Student: The target is a putative gamma-glutamylcyclotransferase from Actinomycetes, and the binder is a nanobody, numbered sequentially rather than by an antibody scheme.

Target: MSSSTSNLAATESGFSGRLGVLSSPPEPLFTYGTLMFPEVLQALLGRVPVSVEASVEGWRAVAIPDVSYPALVPGPGVARGRVLLDLRREDWPILDAYENTIYDLRPLDVTPTEHRAVAYVCPTSDGLTDVDWDRERFAAEELADFAPRCARWRELAFP

Starting nanobody: QVQLVESGGGLVQAGGSLRLSCAASGIISNIAYMGWYRQAPGKERELVAGIYIGSGLIYYADSVKGRFTISRDNAKNTVYLQMNSLKPEDTAVYYCAALSGSSSLDDYWGQGTQVTVSS

Computed backbone of the complex, before any changes:
């Protein structure tokens, strides 16, 4: 069996797998968790993409028991975050590998932009809390250790 | 929480073939990537081939392109490395690794399997 010998840095061919839902050019990404932080983006991508504040009505970023990152689920209220506007084609495989494999990548209507963005959403509420994720606590208590771990992870998976 | 067991190493003549297997067990739902690394005596560990679970993309090091093929059996949670046209410079301990994504940013490693290619 011959598998593709393409280098991810060469950015040939169309996306497959979960990324197959993306248009050409890909939609902006709405972030609501760890990807909102410049330190994490720098560690994963080697740069901080241009971003703007945004929100999505009818969604919540909720805490998950025993872990430091949130899940985005349907619910009353508004999930606040940032839209990454200038992601490059080569950034997407890195971000997709970073994101939990059980999440769906779906278009969402973000405010204040009129264009649909995509977001990684949790397809089920099973095993989640009814508590909003505390981004300020994450920034104060976990980010300094989390970002170097992202950098190490990046080097292992995408040398 | 994830255990990896490699098999399939051994001694082979140059030009020959081997197939390595890496069976994953434990809590594997959060694994975003599995790959093969190798370390020859006196050298740093290097990535040989990897497969990204979500996108399905496959990476190969330049030194093995066209000779090695990585594949995955989802039902058995097993990743394979088919190594053809082996050369003495492929001699190394081969390690399987699995990486979780944002859920924990953990890396899991097998114990390694020796591959020796004789001329």
């Amino acid at each position: 069996m011959s598998s593709s010998t393409s280098n991810l840095a060469a950015t040939e061919s169309g996306f497959s797998g979960r990324l197959g839902v993306l248009s050409s050019p890909p939609e902006p990404l709405f972030t609501y968790g760890t990807l909102m932080f410049p330190e994490v983006l720098q560690a994963l991508l080697g740069r901080v993409p241009v971003s703007v504040e945004a929100s999505v009505e009818g969604w919540r970023a909720v805490a998950i028991p025993d872990v430091s990152y949130p899940a985005l689920v349907p619910g009353p209220g508004v999930a606040r975050g940032r839209v990454l506007l200038d992601l490059r084609r080569e950034d997407w495989p890195i971000l997709d590998a970073y994101e939990n494999t059980i999440y769906d990548l779906r278009p969402l209507d973000v405010t204040p932009t009129e264009h649909r963005a995509v977001a990684y959403v949790c397809p089920t509420s099973d095993g989640l809390t009814d508590v909003d994720w505390d981004r300020e606590r994450f920034a104060a208590e976990e980010l300094a250790d989390f970002a170097p771990r992202c950098a190490r992870w990046r080097e292992l998976a995408f040398p | 929480q994830v255990q990896l067991v490699e098999s399939g190493g051994g001694l082979v003549q140059a030009g020959g073939s081997l197939r390595l297997s890496c069976a994953a067990s434990g809590i594997i739902s959060n694994i975003a990537y599995m790959g093969w690394y190798r370390q020859a005596p006196g050298k740093e560990r290097e990535l040989v081939a990897g497969i990204y679970i979500g996108s399905g993309l496959i990476y190969y090091a330049d030194s093995v392109k066209g000779r090695f093929t990585i594949s995955r059996d989802n039902a058995k949670n097993t990743v394979y490395l088919q190594m053809n046209s082996l050369k003495p410079e492929d001699t190394a301990v081969y390690y399987c690794a699995a990486l979780s994504g944002s859920s924990s940013l953990d890396d899991y490693w097998g114990q390694g399997t020796q591959v020796t290619v004789s001329s």

What is the site like?

Tutor: It is mostly helical, including the target stretches around D96 to Y98 and F146 to A157, with loops bordering them. All structures and binding verdicts here come from computation, and no experiment supports them.

Student: Binder L105, in CDR3, nestles against target Y98, F146, R149, C150 and W153. What does L105I do?

Tutor: That design is predicted to bind worse. Isoleucine touches the same residues and adds a backbone hydrogen bond to target R149, so the contacts don't explain the loss. Perhaps branching nearer the backbone fits this largely aromatic pocket less well. Leucine stays.

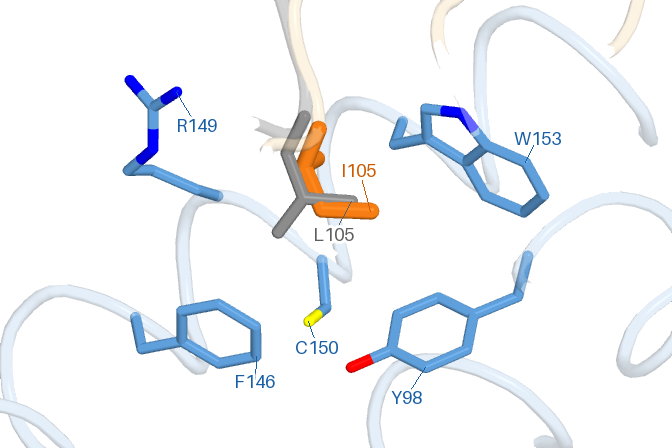
L105I is shown among target Y98, F146, R149, C150 and W153, with the old side chain gray, the new one orange and target residues blue. Here and below, any dashes link polar atoms that lie close in one sampled model; the discussion ignores those that don't recur across predictions.

Student: Binder S102, also in CDR3, rests on target Y98 and hydrogen-bonds to its backbone. What about S102K?

Tutor: It gives a predicted gain and becomes the parent sequence, the design to build on and compare against. Lysine keeps the backbone-to-backbone bond with target Y98, extends to target Y69, E99 and Y103, and forms a salt bridge with E99. The longer side chain probably helps by covering surface that serine cannot reach.

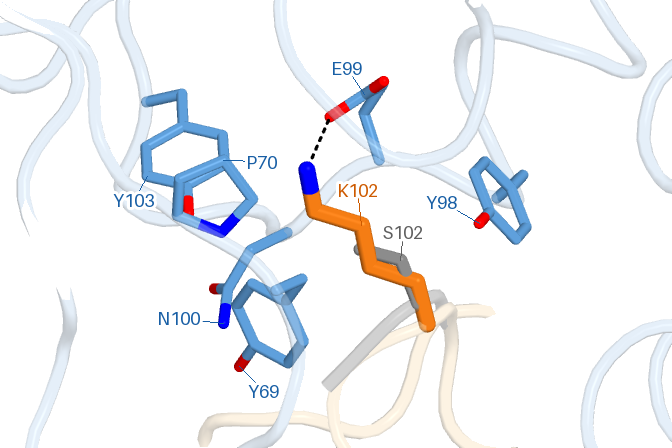
S102K is shown with target Y69, Y98, E99 and Y103.

Student: Binder N30 in CDR1 grazes target N100, while binder Y52 in CDR2 lies against target F158 and hydrogen-bonds to the backbone of A157. How do N30S and Y52W fare together?

Tutor: The pair makes a poorer predicted binder and is dropped. Binder S30 has no lasting contact. Tryptophan touches target A97, W153, A157 and F158, but the hydrogen bond is gone. Losing the tyrosine hydroxyl may outweigh the added packing, though either mutation could be responsible.

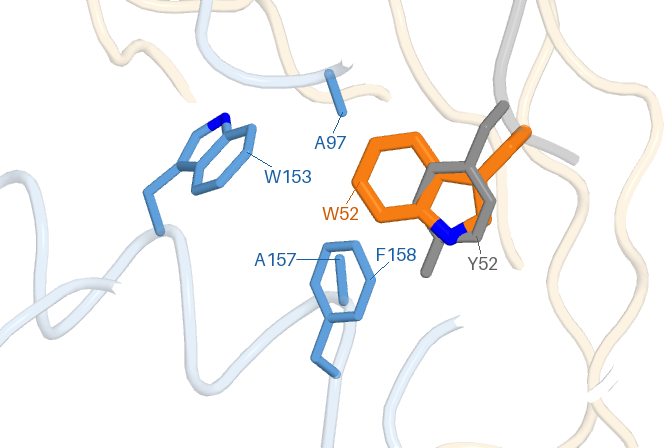
Y52W is shown with target A97, W153, A157 and F158.

Student: In CDR1, the backbone of binder S29 hydrogen-bonds to target T101. What happens with S29D?

Tutor: Predicted binding is about the same, so the parent sequence stands. Aspartate keeps the bond, presumably because a backbone interaction asks little of the side chain.

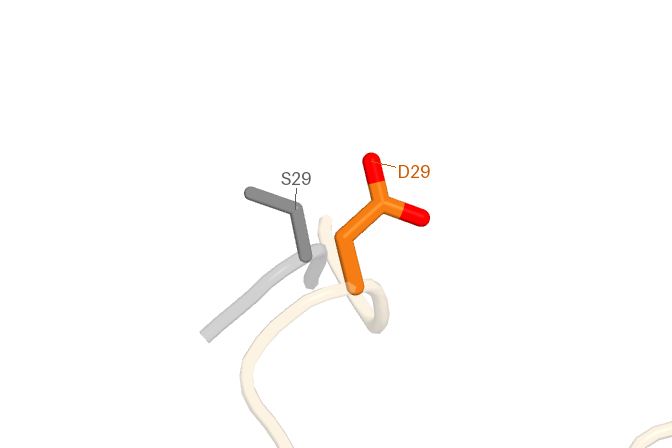
S29D is shown, with no target residue near enough to draw.

Student: Binder Y59 in CDR2 touches target N7, and binder S100 in CDR3 bonds through its backbone to target W153. What of Y59H with S100I?

Tutor: This design is predicted to bind better, and both mutations join the parent sequence. Histidine now leans on target F158, while isoleucine retains the bond to W153. The new ring contact might help, but the two mutations' contributions can't be separated.

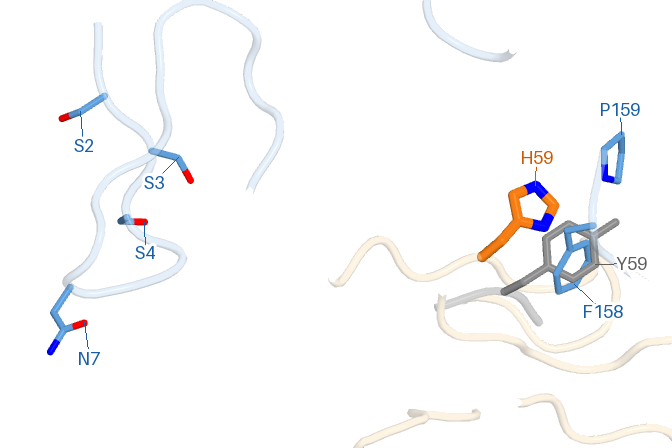
Y59H is shown with target N7, F158 and P159.

Student: Binder D106 in CDR3 only brushes target W153. How does D106W do?

Tutor: It brings a large predicted loss and is discarded. Tryptophan merely skims target R149, and hydrogen bonds disappear between binder S55 and target S16, and between binder S103 and target N100. The bulky ring may shift the binder, or removing a negative charge near target R149 may be costly.

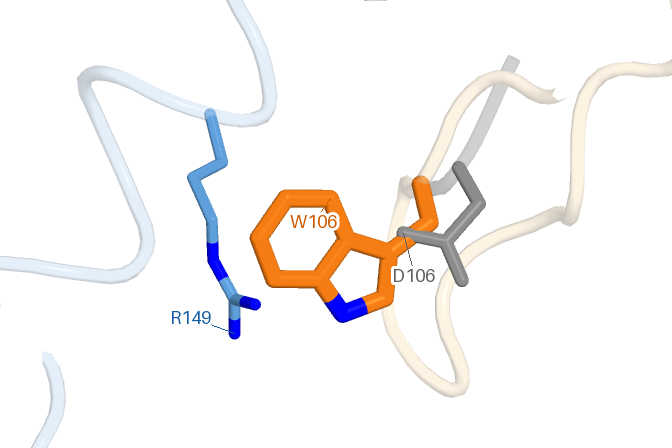
D106W is shown beside target R149.

Student: Binder Y33 in CDR1 contacts target A157 and hydrogen-bonds to the backbone of F158. Binder G54 in CDR2 lightly touches target G17, R18 and D96. What follows from Y33M and G54S?

Tutor: A much better predicted binder, which becomes the parent sequence. Methionine hardly meets target A157, but serine packs against target R18 and hydrogen-bonds to it, including backbone to backbone. Binder S55 gains bonds to target G17 and D96, and binder Y52 regains its bond to A157, though it loses some packing and binder H59 leaves target F158. A better seated CDR2 is a plausible reason, but neither mutation is tested alone.

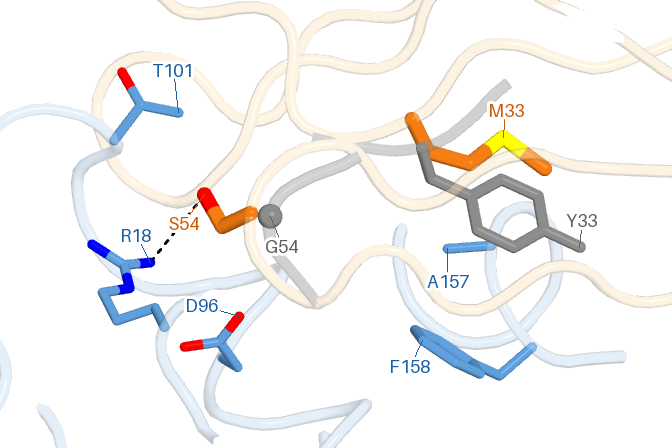
G54S and Y33M are shown with target R18, D96, A157 and F158.

Student: Binder S55 now bonds through its backbone to target S16, G17 and D96 and touches L19. Binder G101 in CDR3 just brushes target A97, Y98 and W153. What about S55D with G101R?

Tutor: The design is predicted to bind far worse and is set aside. No reliable binding arrangement emerges, so there are no new contacts to read. Aspartate might repel target D96, or arginine might not fit where glycine sits.

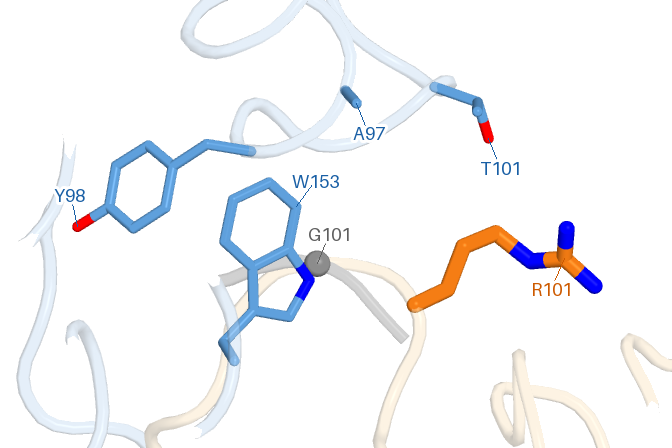
G101R is shown with target A97, Y98, T101 and W153.

Student: Binder S103 in CDR3 rests on target Y69, and binder L105 still occupies its pocket. What do S103K and L105N do?

Tutor: They produce a predicted loss, leaving the parent sequence unchanged. Lysine adds a contact with target V67, but asparagine keeps only target R149 and W153, and CDR2 loses some of its hold on target G17 to L19. A polar amide probably replaces leucine poorly in a greasy pocket, although the lysine may share the blame.

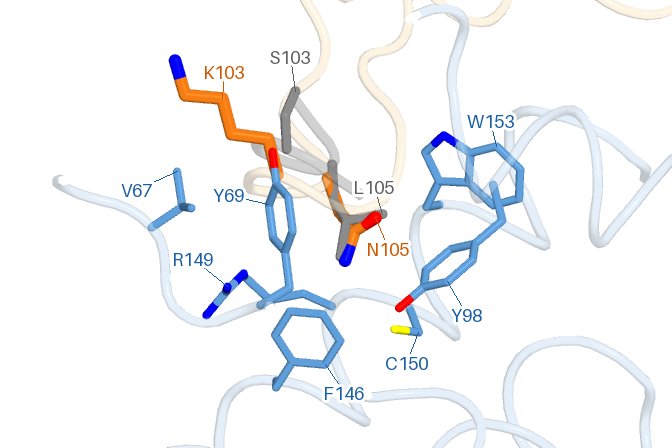
L105N and S103K are shown with target V67, Y69, Y98, F146, R149 and W153.

Student: And Y52S with L105K? Binder Y52 engages target A157 and F158, and L105 has the same pocket contacts as before.

Tutor: That is a far poorer predicted binder, and neither mutation is kept. Serine loses both of tyrosine's contacts and scarcely reaches target A97. Lysine retains only target R149, placing two positive charges close together. Lost aromatic contacts and repulsion could both contribute.

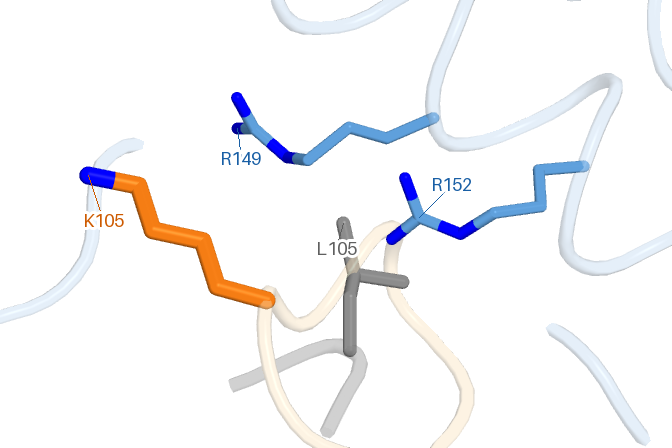
L105K is shown near target R149 and R152, with the old binder overlaid on the new pose.

Student: Binder S29 has its backbone bond to target T101, and binder S103 touches target Y69. What comes of S29L with S103I?

Tutor: There is no clear change in predicted binding, so both serines stay. Leucine has no steady contact, but binder N30 picks up a hydrogen bond to target T101, perhaps compensating. Isoleucine sits on target Y69 just as serine does.

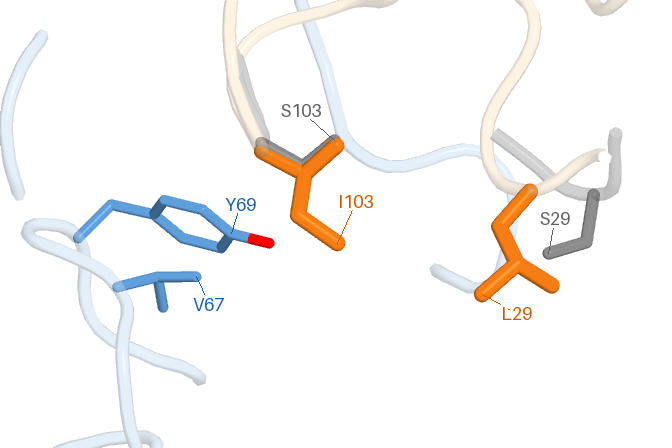
S103I and S29L are shown with target V67 and Y69.

Student: Binder S104 in CDR3 makes a backbone hydrogen bond to target R149. What does S104A change?

Tutor: Predicted binding holds level, and the parent sequence is retained. Alanine makes the same bond, suggesting that the serine hydroxyl is dispensable.

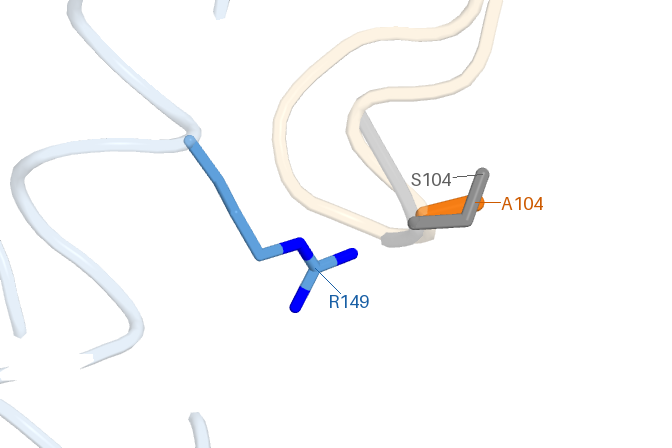
S104A is shown beside target R149.

Student: Binder I31 in CDR1 grazes target T101, and binder S55 engages target S16, G17, L19 and D96. How about I31H and S55P?

Tutor: The predicted loss is large, so they are not carried forward. Histidine still only grazes target T101. Proline keeps just the bond to target S16, and neighboring binder S54 loses its backbone bond and packing with target R18. Proline has no backbone NH and restricts loop shape, making it the likelier cause, though it isn't isolated. A new salt bridge between binder D106 and target R149 doesn't rescue the design.

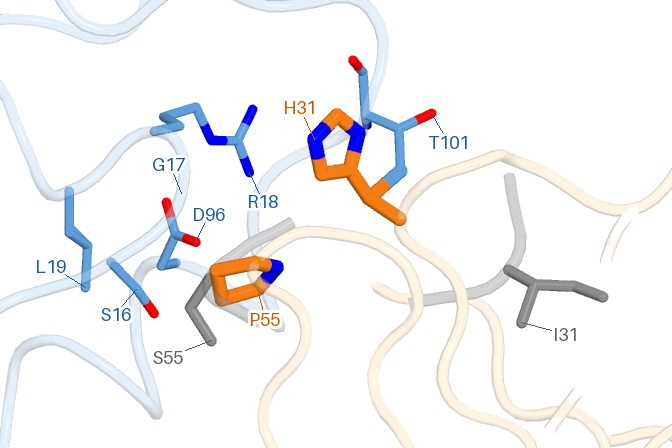
S55P and I31H are shown with target S16, G17, R18, L19, D96 and T101.

Student: Binder I100 bonds through its backbone to target W153. What about I100N?

Tutor: It is predicted to bind about as well, and isoleucine stays. The bond persists with a polar side chain, so this position seems to contribute mainly through its backbone.

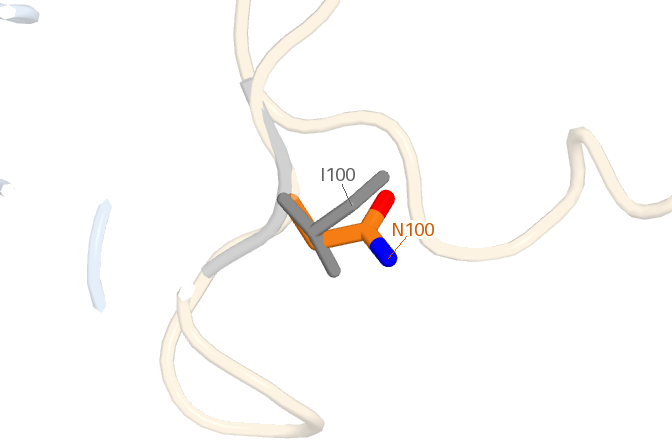
I100N is shown, with no target residue within drawing range.

Student: Binder A32 in CDR1 sits against target A97. What is the effect of A32D?

Tutor: The design is predicted to bind much worse, so alanine remains. Aspartate makes only glancing contact with target A97 and T101, and binder S55 loses target G17 and L19. A larger, charged group probably cannot settle into the close, nonpolar contact between two alanines.

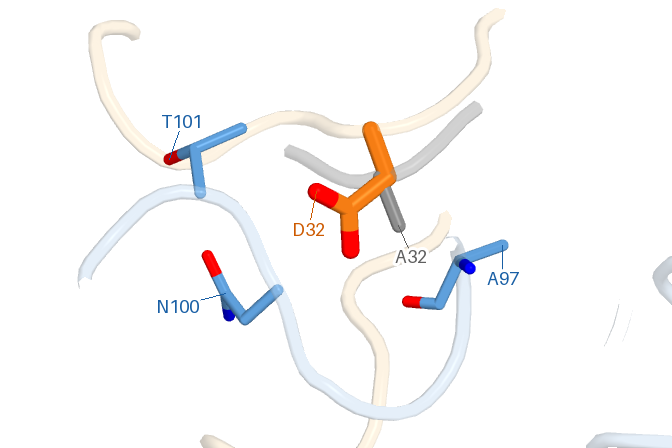
A32D is shown with target A97, N100 and T101.

Student: Binder I100 has its backbone bond to target W153. Binder K102 lies along target Y69, Y98 and E99, with a salt bridge to E99. What do I100F and K102L give?

Tutor: Neither a predicted gain nor a predicted loss, so the parent sequence holds. Phenylalanine keeps the backbone bond. Leucine gives up the salt bridge but preserves the packing and the backbone bond to target Y98, and adds target N100. Reach may matter more than charge here, although new bonds from binder N30 to target T101 could mask a cost.

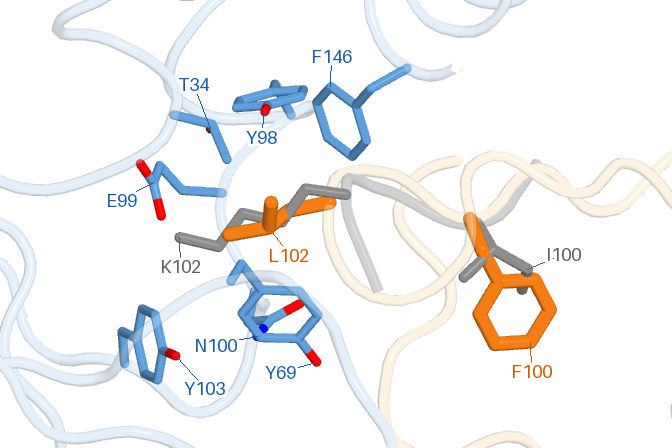
K102L and I100F are shown with target Y69, Y98, E99 and N100.

Student: Binder S54 packs and hydrogen-bonds with target R18, and binder L99 in CDR3 touches target L156 and A157. What about S54R with L99R?

Tutor: They give a large predicted loss and are dropped. The complex has no dependable predicted arrangement. One arginine might repel target R18, and the other might bring charge onto a hydrophobic patch, but their effects can't be told apart.

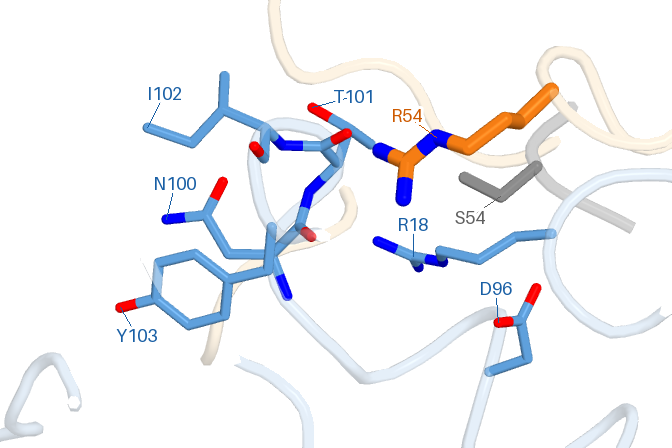
S54R is shown near target R18, D96 and N100, with the variant overlaid on the earlier design's pose.

Student: Which design is best overall?

Tutor: The one carrying Y33M, G54S, Y59H, S100I and S102K. It is predicted to bind far better than the starting nanobody, with a confidently modelled interface.

Final nanobody: QVQLVESGGGLVQAGGSLRLSCAASGIISNIAMMGWYRQAPGKERELVAGIYISSGLIHYADSVKGRFTISRDNAKNTVYLQMNSLKPEDTAVYYCAALIGKSSLDDYWGQGTQVTVSS

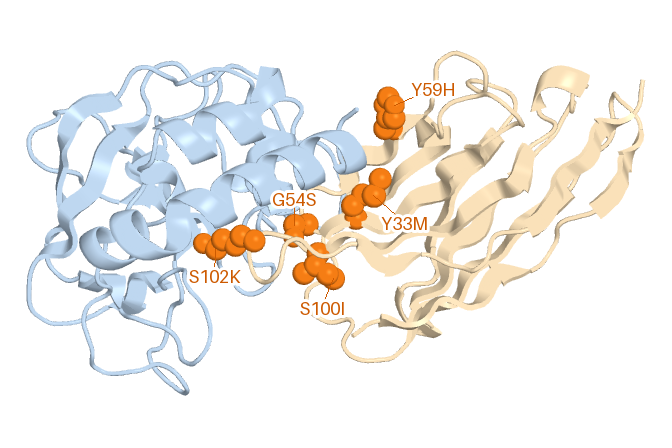
The whole final complex is shown with the target pale blue, the binder pale orange and the changed side chains as orange spheres.

Student: So what does this target want from a binder?

Tutor: In CDR3, the predictions favor leucine at binder position 105, in the pocket formed by target Y98, F146, R149, C150 and W153. Even isoleucine does less well there. They also favor a side chain at binder 102 long enough to reach target Y69 and E99, such as lysine or possibly leucine.

In CDR2, they favor binder Y52 against target A157 and F158, and serines at binder 54 and 55, hydrogen-bonding to target S16 through R18 and D96. Binder A32 appears best kept small and nonpolar. Binder L99 and framework Y37 and L47 also contact the target's C-terminal end, while binder 29, 100 and 104 tolerate the substitutions tried.

The predictions argue against aspartate at binder 32 and tryptophan at 106. Less certainly, because these mutations come in pairs, they discourage polar or charged residues at binder 105, replacing Y52, proline or aspartate at 55, and arginine at 54, 99 or 101.